User: The target is a nuclear transport factor 2 family protein from an unclassified Sphingopyxis.

Target sequence: MTKDQIFEKIQDVIAARKDRDRERLKLLVAEGATYRVAAEDGSLPGFPVEDDDVGTAIDKLINLIDYGKVTYAIPIVDGLRATVVIKVEATSKGVPHDLRLCGMWEFDADGRAISLTEYTDTAAMRDWLTRAAGAAAGVPVPQDNLETVAAP

Starting minibinder: MPNWSPRDRRKADALKEVLERYGITDPKVRIAFARAYLDIVGASDAMLDAAEKLETDDELERFLSQ

Co-folded model of the target and the binder:
Amino acid sequence: MTKDQIFEKIQDVIAARKDRDRERLKLLVAEGATYRVAAEDGSLPGFPVEDDDVGTAIDKLINLIDYGKVTYAIPIVDGLRATVVIKVEATSKGVPHDLRLCGMWEFDADGRAISLTEYTDTAAMRDWLTRAAGAAAGVPVPQDNLETVAAP
Amino acid sequence: MPNWSPRDRRKADALKEVLERYGITDPKVRIAFARAYLDIVGASDAMLDAAEKLETDDELERFLSQ
């Protein structure tokens, strides 16, 4: 596969993800593929965790996070492996967030995705998902203040 | 109540930290928030089913400590 073909496959997967197109994702993603968000202990606890059933992980992500506009930065491609940064206008439980993901992709020889690890600001993602949980429960959750609290 | 898998246990620990950090104090609100949080972070069906049965703050604390 050429570099342009690998990047087209990445865009196809993300478009299918955005469209919540489970059937197309099954064609684009190999059985036994792995997906995870790279997080340190406790910062974003196993969400979604590495799983034998990538279909379950896809279903959970589609139900939890809506993708709006996606913007691609310049990809780096080396053979069947690629790194690409995306910006996603995302929404969870009505709470919007500008989600920035650095994805490390691997494809098989048939052009199906076999591995994706996403790196992100785990503190921002945790705060966003906490606000989303608050919205779903009908509870206002204060934004974690990035400016210093005036007094302890 | 069953012991949580390592994955679900990490989610319980994160939830405990969030409840403390953001000052959610009303027991009914804490239980409602816990259910929503665990759903959002992709807790197992077994954990979600157990969370749906929570009625008291003591039950929530035991739930989170497994």

All structures and binding outcomes here are computed predictions, not measurements.

The first trial is K11->H/A43->S. In the binder's first helix, K11 grazes target P45 and G46, while loop residue A43 has no lasting contact. What happens?

Expert: The modelled interface deteriorates, and the variant cannot be placed reliably. Such sparse contacts do not explain why. The starting design remains the template, the best design so far, on which each trial builds.

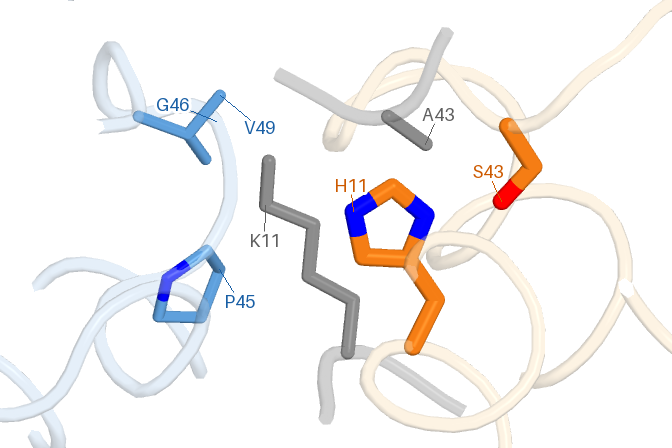
K11->H/A43->S near target P45, G46 and V49, with old side chains gray, new ones orange and target residues blue. Each close-up shows one of several predicted models, with close polar atoms joined by dashes; the discussion ignores those that don't recur across predictions.

User: Next is R7->K/Y22->K, both in the first helix. R7 touches target V49, hydrogen-bonds to E50's backbone and forms a salt bridge with D51. Y22 lies against target T130 and V141.

Expert: The modelled interface improves greatly, making this the template. K7 retains the D51 salt bridge. K22 still touches V141, and adds salt bridges to target D127 and D144 and a hydrogen bond to P142's backbone. Placing a positive charge between those acids probably helps, though the substitutions are not tested separately.

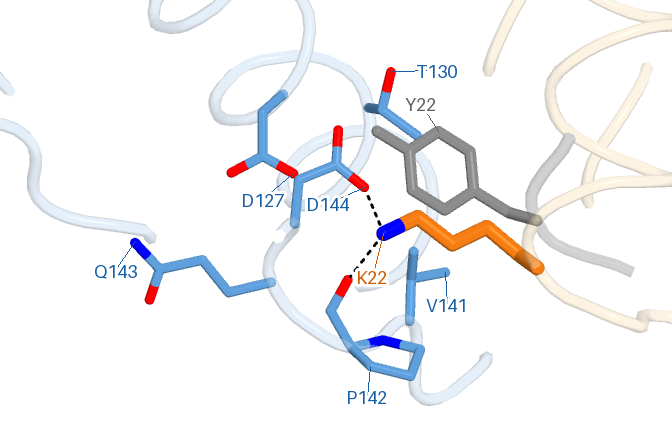
Y22->K beside target D127, V141, P142 and D144.

User: What about K11->L/V41->Y? K11 now lacks a stable partner, and V41, in the second helix, rests on target P45.

Expert: The modelled interface deteriorates, so both are dropped. L11 reaches P45, and Y41 spreads across target L44, P45, F47 and L129. The added hydrophobic contact leaves the loss unexplained, and either substitution could be responsible.

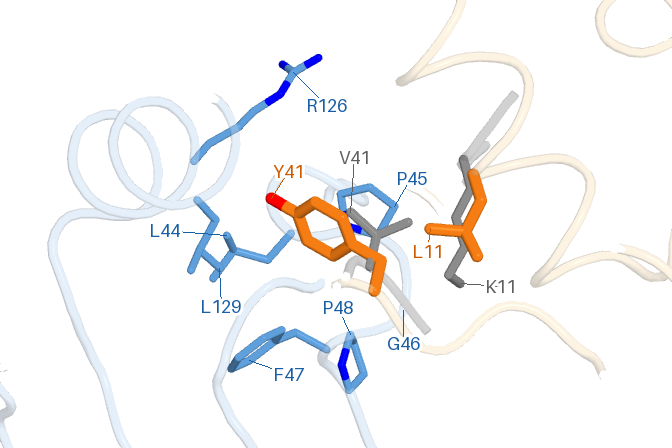
K11->L/V41->Y around target L44, P45, F47 and L129.

User: And V18->R, where the first-helix valine just brushes target T130?

Expert: There is a large deterioration in the modelled interface, with no dependable pose. A long, positive side chain may fit poorly so near target R126 and R131. Valine stays.

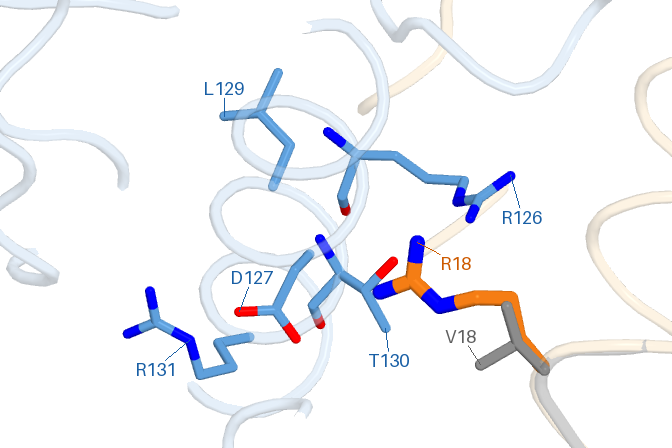
V18->R overlaid on the earlier pose, near target R126, T130 and R131.

User: K22->R replaces the lysine that pairs with target D127 and D144 and contacts V141 and P142.

Expert: The modelled interface improves, and R22 enters the template. It keeps the D127 salt bridge and the hydrogen bond to P142's backbone, and lies along V141, P142 and D144. Its broad guanidinium group plausibly covers this loop better while preserving the charge.

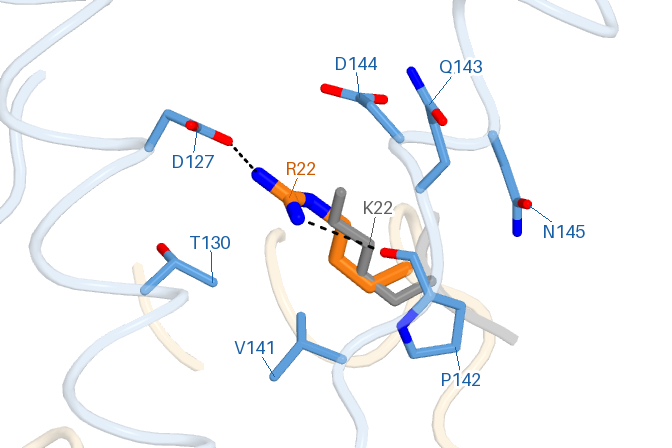
K22->R with target D127, V141, P142 and D144.

User: How does R21->Y/Y37->D fare? In the first helix, R21 pairs with target D144, touches L146 and sits near the like-charged R126. In the second, Y37 contacts target P45 and A133.

Expert: The modelled interface deteriorates sharply, leaving the pose uncertain and the template unchanged. Losing the salt bridge could matter, as could putting an acid against nonpolar residues.

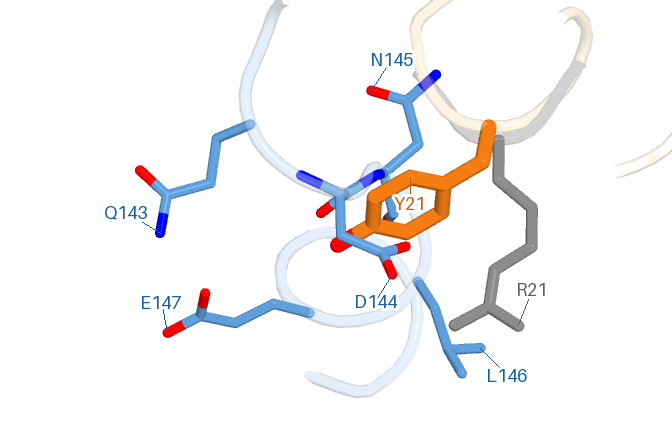
R21->Y superimposed on the earlier pose, beside target D144 and L146.

User: D39->S changes a second-helix residue with no consistent target contact.

Expert: The modelled interface deteriorates severely, and no trustworthy pose emerges, so D39 is kept. Direct contacts do not account for this. The aspartate might support the binder's own structure or its charge balance.

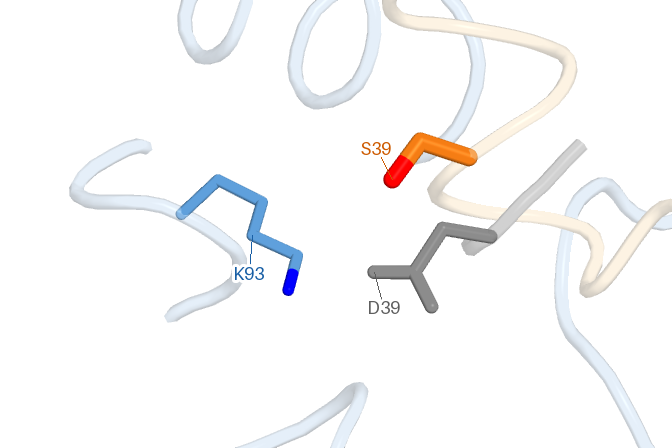
D39->S near target K93.

User: Now R22->Y/I40->V. R22 engages target D127 and the loop from V141 to D144. I40, in the second helix, nestles among target L64, K93, L129, A132 and A133.

Expert: This pair is discarded because the modelled interface deteriorates greatly. The binder moves: Y22 meets target R81 and M104, while V40 meets R100, L101 and C102 and makes a backbone hydrogen bond with D121. Binder R21, V29 and F33 lose contacts too. Altering both anchoring residues may undermine the original placement.

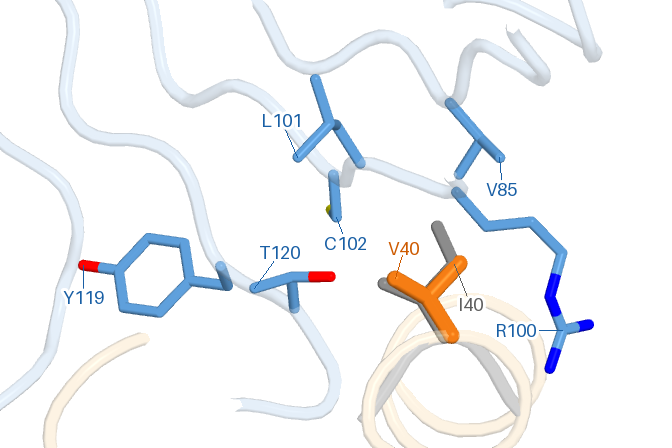
I40->V near target R100, L101 and C102, with the old binder laid onto the new pose.

User: What does I40->F do alone, in that same pocket between target L64 and A133?

Expert: It causes a major deterioration of the modelled interface, with no reliable placement. Phenylalanine is also hydrophobic, so the pocket probably selects for shape as well. Isoleucine stays.

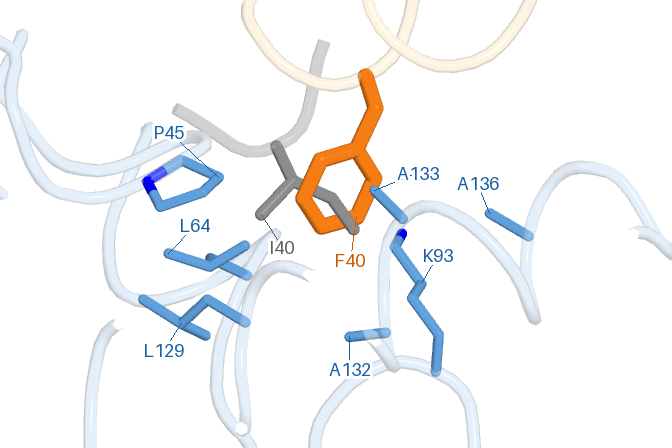
I40->F among target L64, K93, L129, A132 and A133.

User: Consider R21->M/G42->A. R21 has its salt bridge to target D144, and the binder's loop residue G42 lightly touches target P48 and K60.

Expert: Again the modelled interface deteriorates heavily and the pose is unresolved, so neither is retained. Methionine cannot form the salt bridge, and alanine may restrict a turn that needs glycine's flexibility.

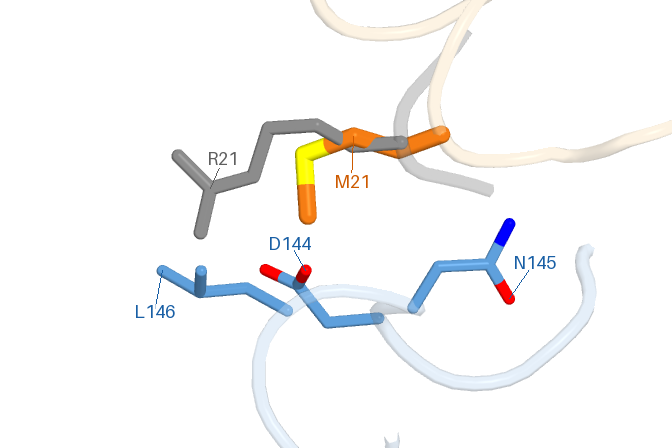
R21->M placed on the earlier pose, near target D144 and L146.

User: And D39->R/I40->T? D39 has no regular partner, while I40 fills the pocket by target L64 and A133.

Expert: The template stands, as the modelled interface deteriorates drastically and yields no credible pose. Threonine is small and polar for that pocket, but replacing D39 is costly even alone, so the cause is ambiguous.

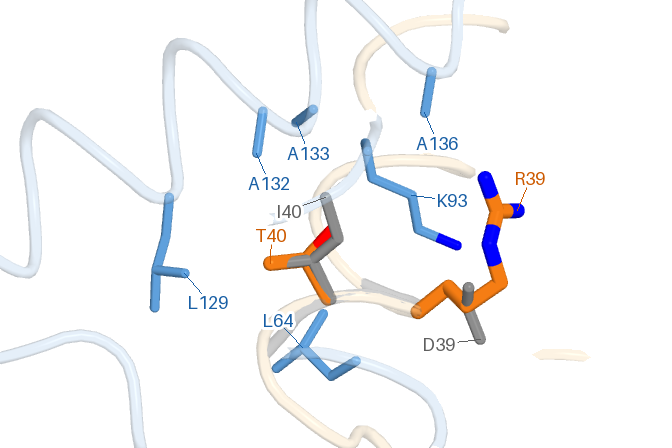
D39->R/I40->T overlaid on the earlier pose, by target L64, K93, L129 and A133.

User: R10->P alters a first-helix residue resting against target G42.

Expert: The modelled interface deteriorates, and R10 stays. Proline only skims G42, although binder R22 gains a salt bridge to target D144. Proline's short reach and tendency to disrupt helices are both plausible causes.

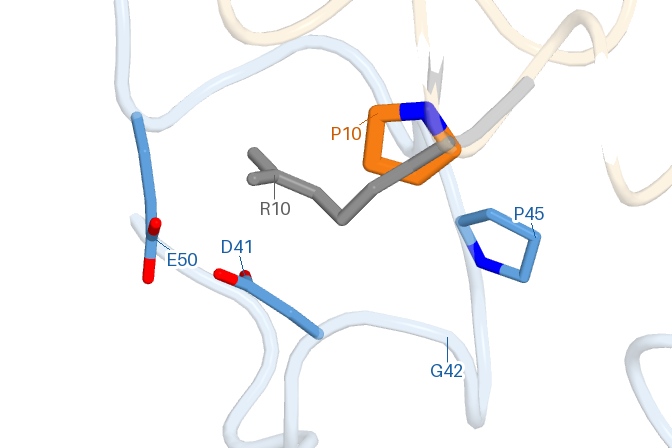
R10->P near target D41 and G42.

User: Next comes V29->D/V41->F, both in the second helix. V29 touches target V139, and V41 touches target P45.

Expert: Here the modelled interface improves, and both join the template. The pose shifts, with D29 still against V139 and F41 covering target L44, P45, R126 and L129. Binder V18 settles against target T130, while I40 leaves L129. The ring's wider coverage may help, but tyrosine also spreads here in a pair that fares poorly, and D29's share is unknown.

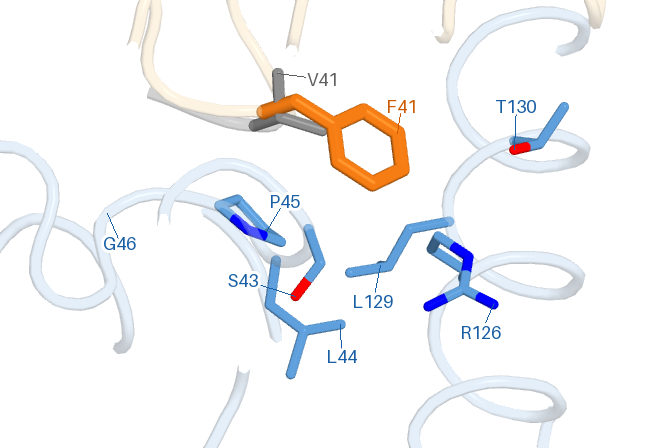
V41->F against target L44, P45, R126 and L129.

User: What about K11->Q, with K11 now touching target G42?

Expert: The modelled interface is essentially unchanged, so the template keeps K11. Q11 contacts target P45, and binder I40 gains a backbone hydrogen bond to target K60, but binder V18 and F41 lose T130 and L44, respectively. The lysine's charge appears dispensable.

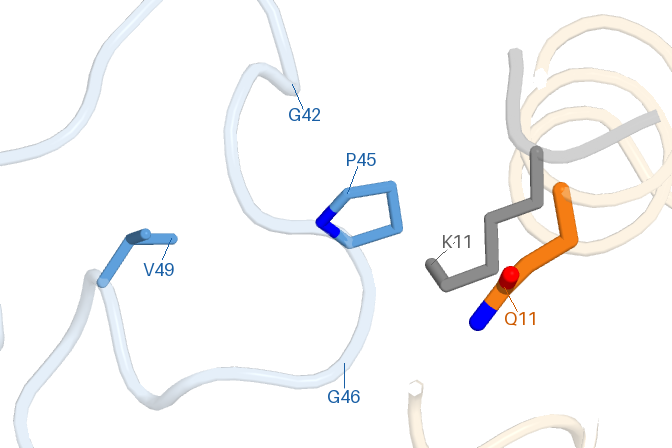
K11->Q near target G42 and P45.

User: Then R10->L/A36->G? R10 now lies against target D41 and hydrogen-bonds to its backbone. A36, in the second helix, contacts target A133.

Expert: With these the modelled interface deteriorates, and neither is adopted. L10 only grazes target P45, and G36 scarcely reaches A133. Binder F33 gains target V139, but F41 loses L44 and R126. Leucine's side chain cannot hydrogen-bond, and glycine removes a methyl group and may loosen the helix.

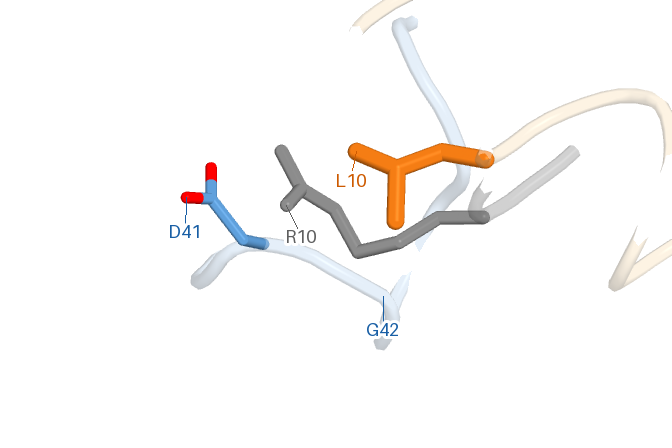
R10->L beside target D41 and G42.

User: R22->N replaces an arginine that now bridges target D127 and D144, lies along V141 and P142, and bonds to P142's backbone.

Expert: The modelled interface holds about level, and R22 remains. N22 touches only V141. In the shifted pose, binder K11 reaches target G46, while R10 loses its hydrogen bond and R21 its salt bridge. The contacts do not explain this tolerance, but charge at 22 seems not to be essential in this template.

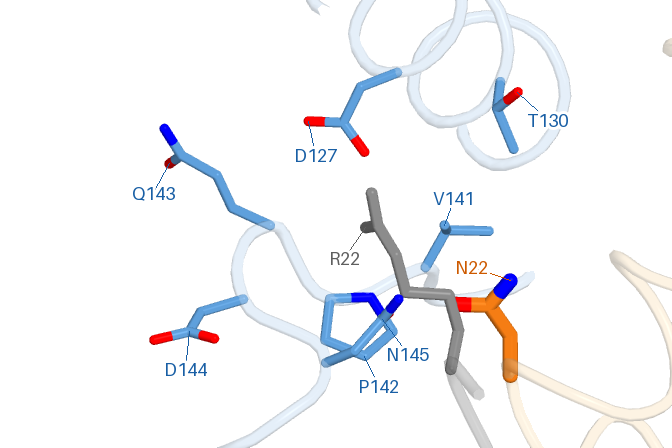
R22->N near target D127, V141, P142 and D144.

User: How about R21->Y/A43->E? R21 pairs with target D144, and A43 has no persistent contact.

Expert: The result is a deterioration of the modelled interface, so both are left out. Y21 finds no stable partner and E43 brushes target L44, though binder A36 gains target A137. The lost salt bridge is a reasonable suspect, but is not isolated.

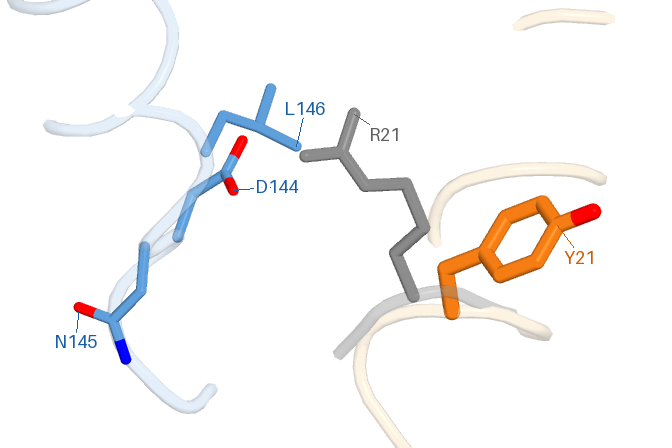
R21->Y beside target D144 and L146.

User: And Y37->R/G42->A? Y37 now skims target T130 and A133, and binder G42 skims target P45 and G46.

Expert: The modelled interface deteriorates steeply, without a convincing pose, and the template is retained. Arginine may suit this largely nonpolar spot poorly, or alanine may strain the binder's loop.

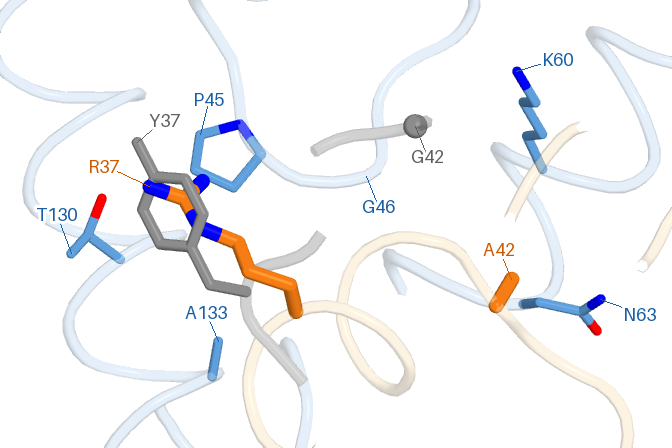
Y37->R/G42->A near target P45, G46, T130 and A133.

User: What happens with R22->F, given R22's contacts with target D127, V141, P142 and D144?

Expert: The modelled interface deteriorates, so arginine is kept. F22 lies against target V141, P142, N145 and L146. Binder I40 regains target L129, but R21 loses its D144 salt bridge. Since asparagine is tolerated, a bulky nonpolar ring beside the acids may be the problem, more than the missing charge.

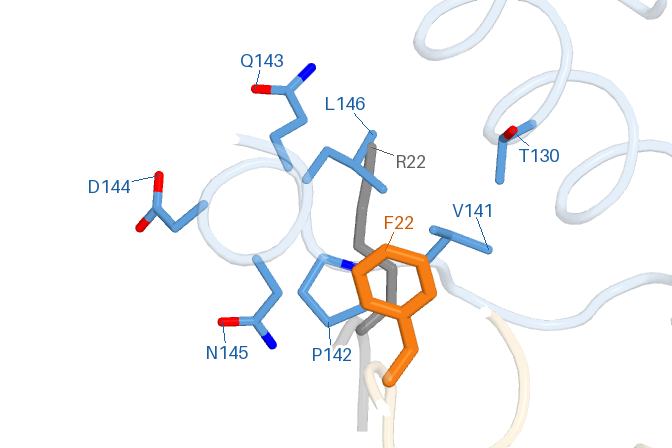
R22->F among target V141, P142, D144, N145 and L146.

User: Which design comes out best, and what does this target want?

Expert: The best carries R7->K/Y22->R/V29->D/V41->F. Its modelled interface is confidently predicted and greatly improved over the start.

Final sequence: MPNWSPKDRRKADALKEVLERRGITDPKDRIAFARAYLDIFGASDAMLDAAEKLETDDELERFLSQ

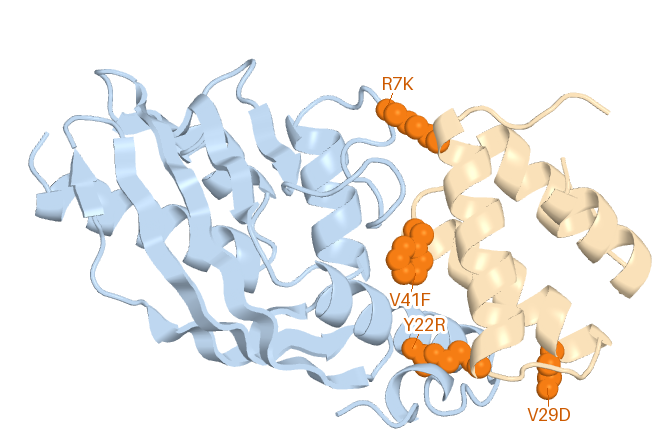
The final complex, with the target pale blue, the binder pale orange and side chains differing from the start as orange spheres.

The predictions favor a hydrophobic face on the binder's second helix: isoleucine at 40 in the pocket by target L64, K93, A132 and A133, with F33 and A36 also against A133. Phenylalanine at 41 covers target L44, P45 and L129, though its support comes only together with D29.

On the first helix, they favor arginine at 22 by target D127 and D144, with asparagine a comparable alternative, and a small nonpolar residue such as valine at 18 against target T130. R10 and K7 meet target D41, while position 11 accepts lysine or glutamine.

They argue against phenylalanine at 22 or 40, arginine at 18, proline at 10, and serine in place of D39, despite its lack of steady contact. Binder R21, which pairs with target D144, is also best preserved along with Y37 and G42, although the evidence for these comes only from paired substitutions.